A binder for this acyl dehydratase from Rhodobacterales has to cover a stretch of β-sheet and its adjoining loops, where greasy side chains lie among acidic and basic ones. The chemical problem is to bury the former without leaving the latter short of partners. None of these binders was made or assayed, so all structures and binding effects are predictions.

The target sequence: MFFEDFTMDFEFQTSSRKISKKEILNFALEWDPQSFHIDEVAAQQSPYGGIIASGWQTLLVAFKLILDTKLFSESSIGSPGMNYVKWILPVRPDNSLQVFGKVVSCKKSKSKPDRGFVNIAYSVIRNKDELVCSYEATHLLWCRNN

The starting design, a 76-residue helical minibinder: SLETFGDLVHRLARRAVRKAEKHLDEVSGPSRRAIREARRFLDENEPNRQEDANSRRSLGIAESLGKNPDIARFLD

In silico complex, binder last:
């Protein structure tokens, strides 16, 4: 889809993906080696009561699910940023993650009329019923007529 | 899609409120008020695919209950 296809009423959802304990530990050992992400005993003694995924891994899993929709495959020029990221409930081993997106802003580029900015509010849910992350990303997209 | 964004966030908020209501005796006074206000809003407002304000408030309920440590311990 191109910039013009993302209207203010546009919504979409991704497929679901399970996140294993093994991938949680492997990610955290490299990128986020906090005790409640890597050490079973420390995690059990933490406020979390067990291992939880890094919040950064949740964003990367969500982004891959979004890209797998192919909605952006022909048009994406990248992203200039996110307006907010809110981590809500923890992501635990064997949770299934899914993303819902809603367009909240559409603005054509002032300086480059062949592209535009689409802001999408994302809700990342675990096990189809609980909110784990809420964030808004800006997508820079080609116009269809460039 | 079978479920809209408005339907989703309303469902998420209702589930959070239902779980939290089982523990009203175990939370602070401000937390009890927050749970009861959320329930009142959800009972008075149906999911509306064309009304973004209701969807934003339902999302805000799911966010605020999940970020309140006093409540979240019963949601997790």

Helices 1, 3 and 4 of the binder and both chain ends met the target. All changes were made in the binder, and the partners named for each changed residue belong to the target.

The first variant changed Lys67 to Phe, Pro69 to Arg and Ala72 to Arg. Lys67, in helix 3, had rested on the target's Ile88; in helix 4, Pro69 had no steady partner and Ala72 grazed Leu89. The variant ranked far lower than the start, and the model could not place it reliably. Added bulk near Ile88 and Leu89 may have been hard to accommodate, but no single change could be blamed.

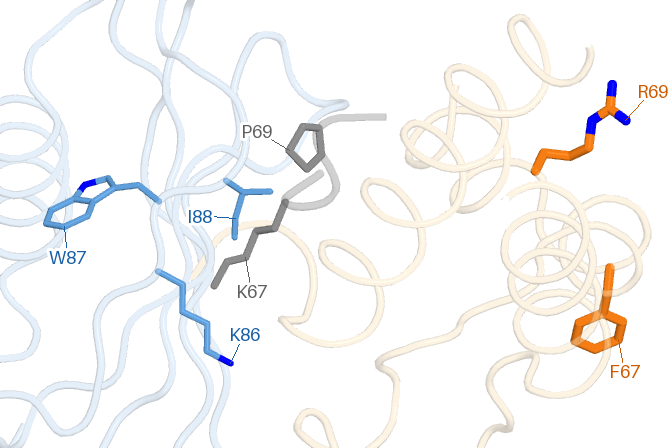
Lys67 to Phe and Pro69 to Arg, overlaid on the earlier pose near Lys86, Trp87 and Ile88, with old side chains gray, new ones orange and target residues blue. Each close-up shows one of several predicted models, with close polar atoms joined by dashes; a bond that most other predictions lack is treated as absent in the text.

Leu75 to Tyr altered a helix 4 residue that lay against the target's Leu89. The ranking hardly moved, and the starting design stayed. The tyrosine kept Leu89 and reached Glu130, but the binder's Asp76 left Pro90 and came close to the like charge of Glu130, so gains and losses may have cancelled.

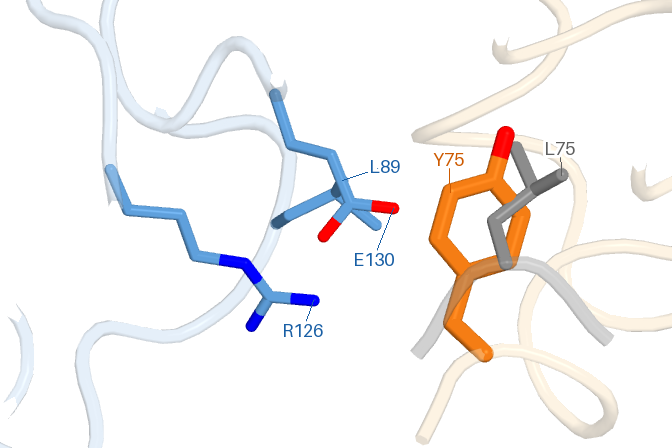
Leu75 to Tyr, with the target's Leu89, Arg126 and Glu130.

Phe5 to Trp enlarged a helix 1 ring that sat against the target's Glu11, Phe100 and Lys102, while its backbone hydrogen-bonded to Glu11. This was predicted to improve binding and became the best design so far. Trp5 gave up Phe100, kept the other contacts and added a hydrogen bond to Ser123. An indole offers both a broad face and an NH donor, which probably suited this partly polar patch.

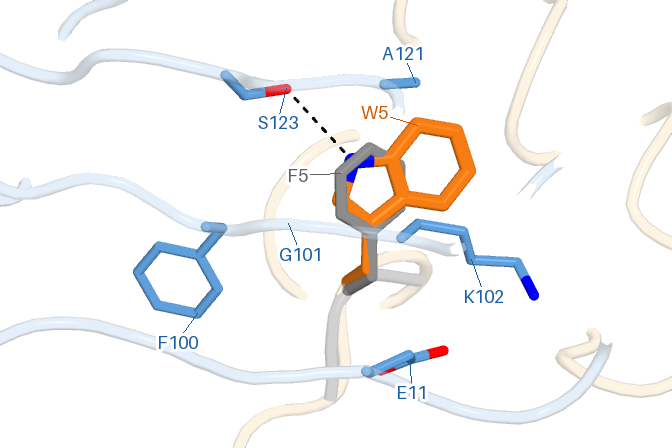
Phe5 to Trp, with the target's Glu11, Phe100, Lys102 and Ser123.

Next came Leu2 to Pro, Arg18 to Ala and Lys67 to Gln. Of the old residues only Lys67 had a steady partner, Ile88. The modelled interaction got stronger, and all three changes were carried forward. Gln67 still lay on Ile88 and also hydrogen-bonded to the backbone of the target's Trp87, while Pro2 brushed Gln13 and Ala18 stayed clear. An amide satisfying exposed backbone is a plausible reason, though it was not tried alone.

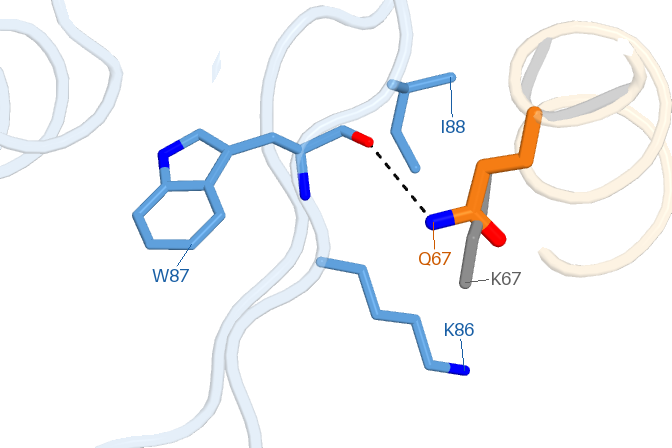
Lys67 to Gln, beside the target's Lys86, Trp87 and Ile88.

Another variant combined Glu3 to Lys, Arg15 to Trp, Asp52 to His and Ala62 to Val. Arg15 had leaned on the target's Asp129 and Asp52 had paired with Lys102; Glu3 only skimmed Gln13 and Phe100, and Ala62 skimmed Ile88 and Leu131. By the model, it was far less likely to bind. Lys3 made no steady contact, Trp15 lay on Glu130, Val62 met Leu131, and His52 could not keep the salt bridge. The binder's Leu12 also lost Ile125, Glu130 and Leu131, suggesting that helix 1 had been unseated.

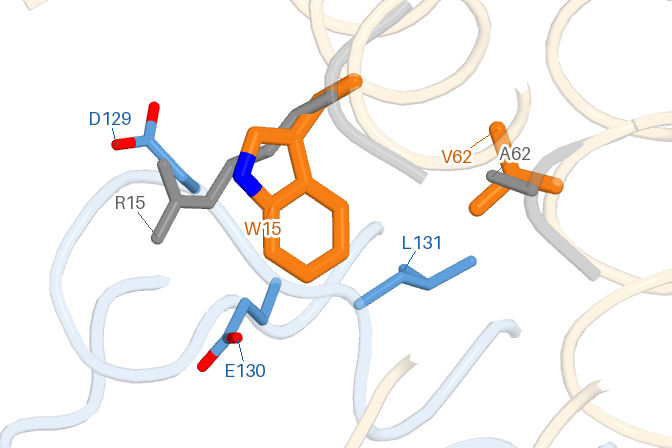
Arg15 to Trp and Ala62 to Val, with the target's Asp129, Glu130 and Leu131.

Glu3 to Arg, on its own, reversed the charge of the loop residue that skimmed Gln13 and Phe100. It ranked worse. Arg3 found no steady partner, the binder's Asp52 lost its bridge to Lys102, and Arg15 replaced Arg11 as the binder's salt bridge to the target's Asp129. The cost therefore seemed indirect, perhaps a small shift of the whole binder.

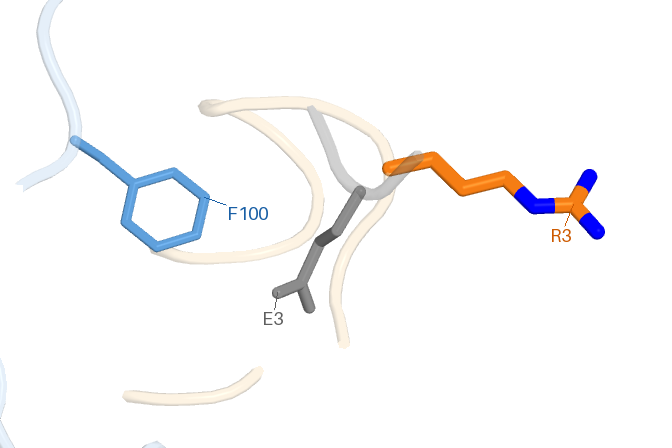
Glu3 to Arg, near the target's Phe100.

Glu3 to Asp was then combined with Leu12 to Lys, Leu59 to Gln and Glu63 to Arg. Leu12, in helix 1, had nestled among the target's Ile125, Asp129, Glu130 and Leu131. In helix 3, Leu59 grazed Ser123, Leu131 and Ser134, while Glu63 paired with Lys86, lay on Ile88 and hydrogen-bonded to Ser134. The ranking fell steeply, and no dependable complex emerged. Burying a lysine in place of leucine, or facing Lys86 with another positive charge, could each have been costly.

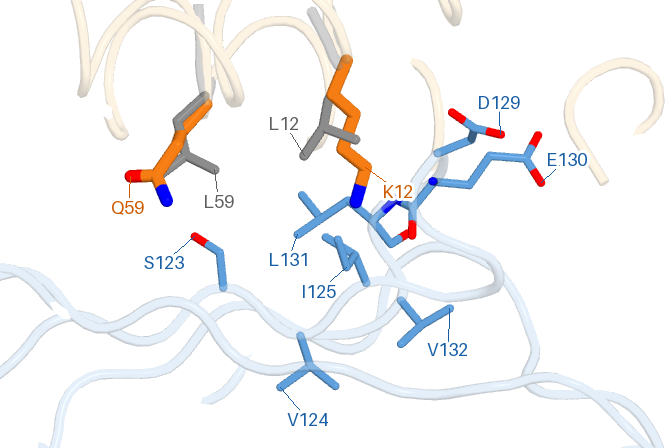
Leu12 to Lys and Leu59 to Gln, overlaid on the earlier pose near the target's Ser123, Ile125, Glu130 and Leu131.

Val9 to His came with Val17 to Thr and Leu65 to Phe. Val9, in helix 1, had only just reached the target's Ser123, and the other two had no steady partners. Predicted binding was essentially unchanged, and the variant was not kept. His9 hydrogen-bonded to Ser123, and the binder's Trp5 settled onto Phe100, Gly101 and Ala121, while its Leu12 lost Leu131. Thr17 and Phe65 stayed off the target. The new contacts brought no evident net gain.

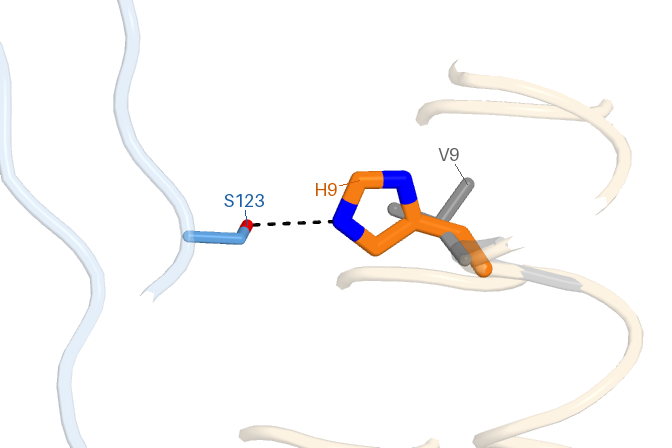
Val9 to His, opposite the target's Ser123.

Val9 to His appeared again, now with His10 to Phe, Pro30 to Glu and Glu46 to Ala, three positions without steady target contacts. This variant ranked higher and became the best design so far, with all four changes. His9 and the binder's Trp5 made the same gains as before, while its Leu8 lost Ile125 and its Leu12 lost Leu131. Since the other new residues stayed off the target, the contacts did not explain why this combination fared better. An effect on the binder's own fold was possible, and His9 alone could not be credited.

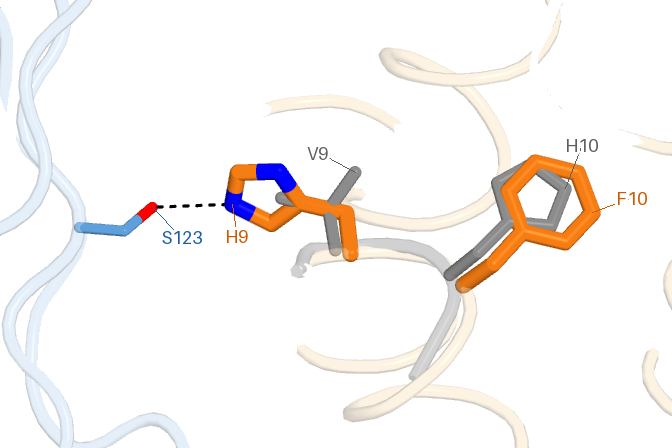
Val9 to His and His10 to Phe, with the target's Ser123.

The following variant changed Glu3 to Asp, Leu59 to Met and Asp76 to Gly. The first two had made only glancing contacts, but the terminal Asp76 lay on the target's Pro90 and formed salt bridges with Arg92 and Arg126. The modelled interaction got weaker. Asp3 and Met59 remained marginal, and Gly76 offered only a backbone hydrogen bond to Arg126. Removing an acidic side chain from between two arginines was the likeliest cost.

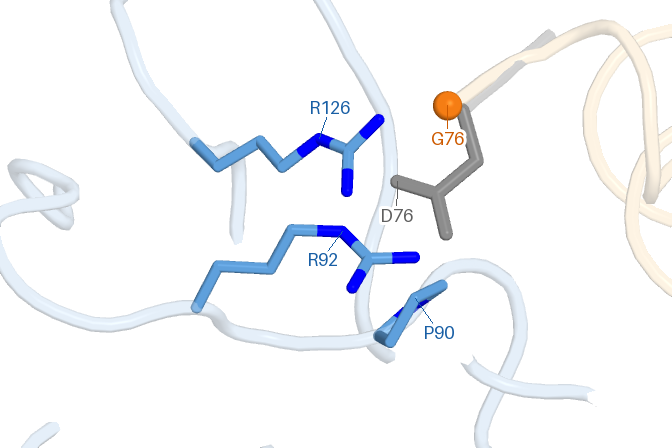
Asp76 to Gly, with the target's Pro90, Arg92 and Arg126.

Glu3 to Asp was also tried with Thr4 to Gln and Gly66 to Ala. Thr4 had brushed the target's Glu11, and Gly66 had brushed Ile88 and Leu89. The set was predicted to impair binding. Gln4 hydrogen-bonded to Glu11 and Gln13, and Ala66 rested on Leu89, but Asp3 sat near the like charge of Glu11 and the binder's Gln67 lost its bond to Trp87. Those penalties may have outweighed the additions.

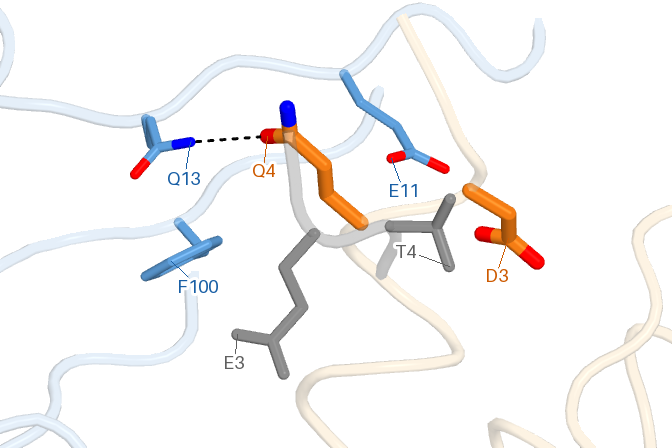
Thr4 to Gln and Glu3 to Asp, with the target's Glu11, Gln13 and Phe100.

Trp5 to His, Leu8 to Trp, Arg15 to Lys and Glu63 to Leu were made together. Trp5 by then covered the target's Glu11, Phe100 to Lys102 and Ala121 to Ser123; Leu8 touched Phe100, Arg15 touched Asp129, and Glu63 held Lys86 and Ser134. This variant ranked far worse, with no trustworthy binding mode. Shrinking the large ring while removing the acid from helix 3 probably weakened two separate footholds.

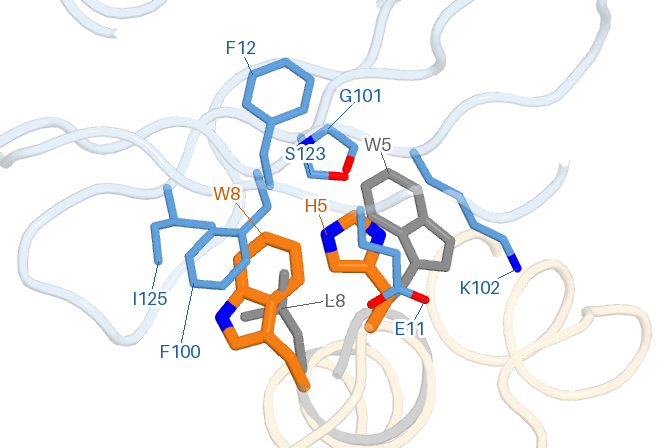
Trp5 to His and Leu8 to Trp, overlaid on the earlier pose near the target's Glu11, Phe100, Lys102 and Ile125.

Another set comprised Glu3 to Leu, Lys19 to Pro, Ala72 to Ser and Asp76 to Leu. Lys19 had formed a salt bridge with the target's Glu130, and Asp76 with Arg92 and Arg126; the other two made light contacts. The model judged it less likely to bind. Leu3 gained Phe100 and Ser72 still grazed Leu89, but Pro19 had no partner and Leu76 made only a backbone bond to Arg126. The lost charge pairs probably mattered, and proline may have strained helix 1.

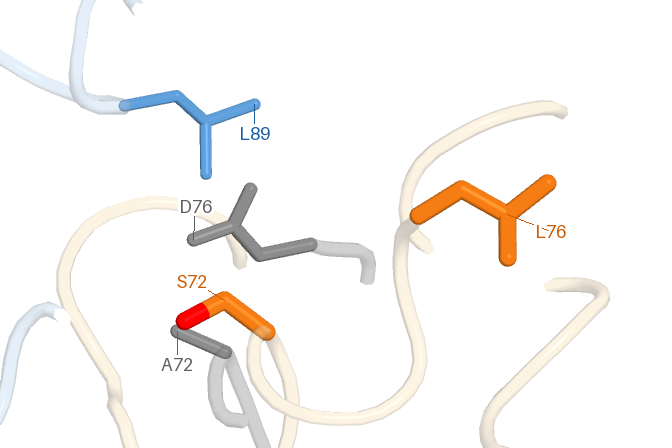
Asp76 to Leu and Ala72 to Ser near the target's Leu89, with the old binder overlaid on the new pose.

Glu3 to Pro, Glu63 to Asn and Leu75 to Ile altered the light touch on the target's Gln13 and Phe100, the links to Lys86, Ile88 and Ser134, and the contact with Leu89, respectively. The modelled interaction got much weaker. Pro3 lay on Phe100 and Ile75 kept Leu89, but Asn63, shorter and neutral, retained only Ile88. That pointed to the salt bridge and hydrogen bond of Glu63 as the main loss, without isolating it.

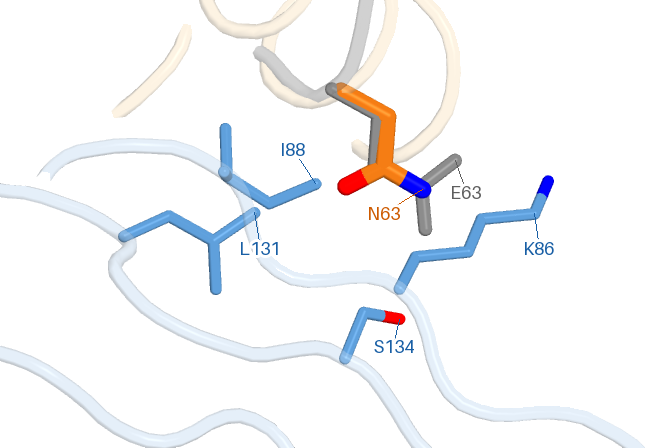
Glu63 to Asn, with the target's Lys86, Ile88, Leu131 and Ser134.

Leu8 to Phe, Arg15 to Tyr and Asp76 to Lys replaced residues that met the target's Phe100, Asp129 and arginine pair, respectively. The result ranked lower. Phe8 extended to Ser123 and Ile125, and Tyr15 to Glu130, yet Lys76 managed only backbone hydrogen bonds to Arg92 and Arg126, and the binder's Asp52 lost Lys102. Extra packing apparently did not repay the lost salt bridges.

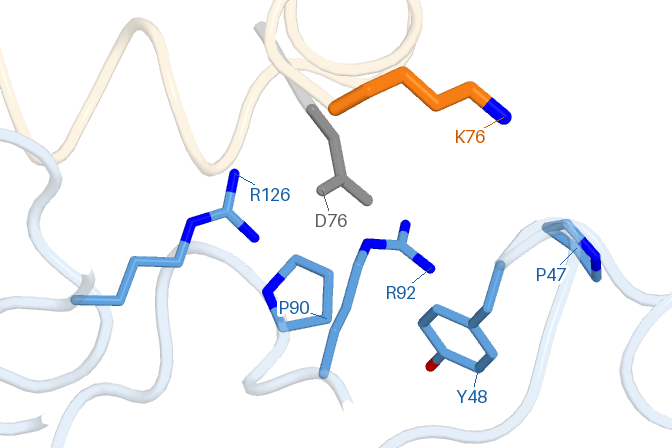
Asp76 to Lys, with the target's Pro90, Arg92 and Arg126.

Within helix 1, Leu8 to Lys, Arg11 to Lys and Leu12 to Phe were combined. Leu8 had rested on the target's Phe100, Arg11 had held Asp129 and the Lys128 backbone, and Leu12 had lain on Ile125, Asp129 and Glu130. These changes were predicted to impair binding severely. Lys8 stayed on Phe100, Lys11 lost both partners and Phe12 lost Glu130. Lysine probably could not match arginine's multiple hydrogen bonds, and it also brought a charge to a greasy patch.

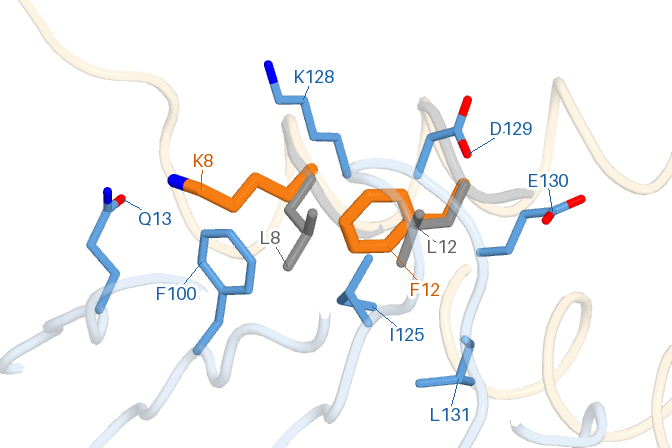
Leu12 to Phe and Leu8 to Lys, with the target's Phe100, Ile125, Asp129 and Glu130.

Trp5 to Phe was tried with Phe10 to Ser, Ser58 to Ala and Gln67 to Leu. Trp5 had spanned its broad patch of sheet and Gln67 had met the target's Trp87 and Ile88, while the other two had no steady partners. The variant ranked far lower. Phe5 no longer reached Tyr122 or Ser123, Leu67 kept Ile88 but lost the bond to Trp87, and Ser10 and Ala58 stayed clear. This fitted the earlier preference for tryptophan, although the other changes may have shared the blame.

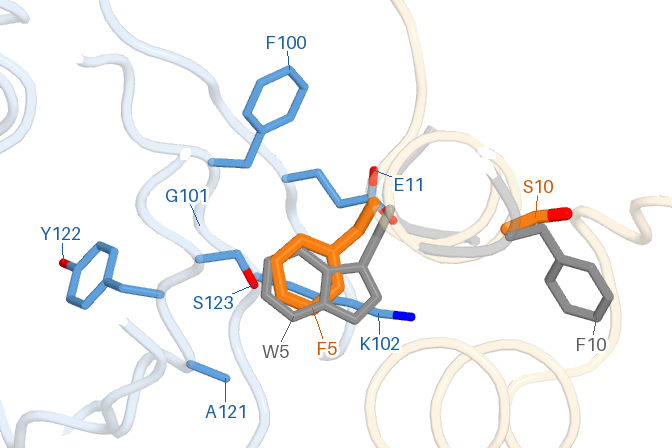
Trp5 to Phe and Phe10 to Ser, with the target's Glu11, Phe100, Tyr122 and Ser123.

The best design overall ranked far above the start and had a confidently predicted interface. It carried Pro2, Trp5, His9, Phe10, Ala18, Glu30, Ala46 and Gln67.

Its sequence: SPETWGDLHFRLARRAVAKAEKHLDEVSGESRRAIREARRFLDENAPNRQEDANSRRSLGIAESLGQNPDIARFLD

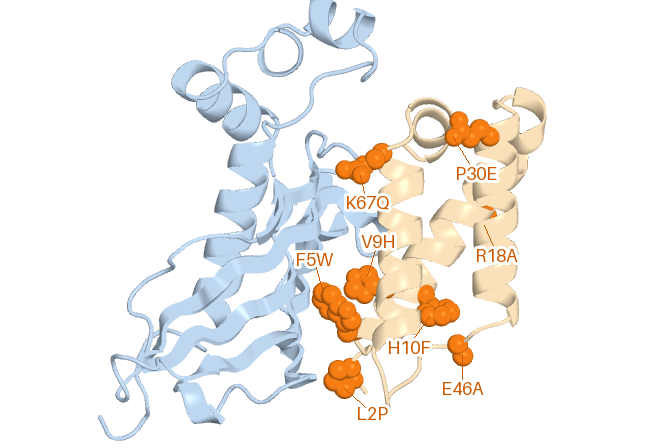
The final complex, with the target pale blue, the binder pale orange and side chains that differ from the start as orange spheres.

The predictions favored a large aromatic at binder position 5, over the target's sheet between Glu11 and Ser123; tryptophan there was the only gain isolated by a single change. The other preferences were inferred mostly from combined changes: leucines at 8 and 12 against Phe100 and Ile125, and polar side chains at 9 and 67 to bond with Ser123 and the Trp87 backbone. Around these, the model favored matched charges: the binder's Arg11 and Lys19 facing Asp129 and Glu130, its Asp52 facing Lys102, its Glu63 facing Lys86, and its Asp76 between Arg92 and Arg126. Position 75 accepted leucine or tyrosine on Leu89. The things to avoid, by these predictions, were removing the acids at 63 or 76, putting lysine in place of either leucine of helix 1, placing a positive charge at position 3, and trading salt bridges for extra packing.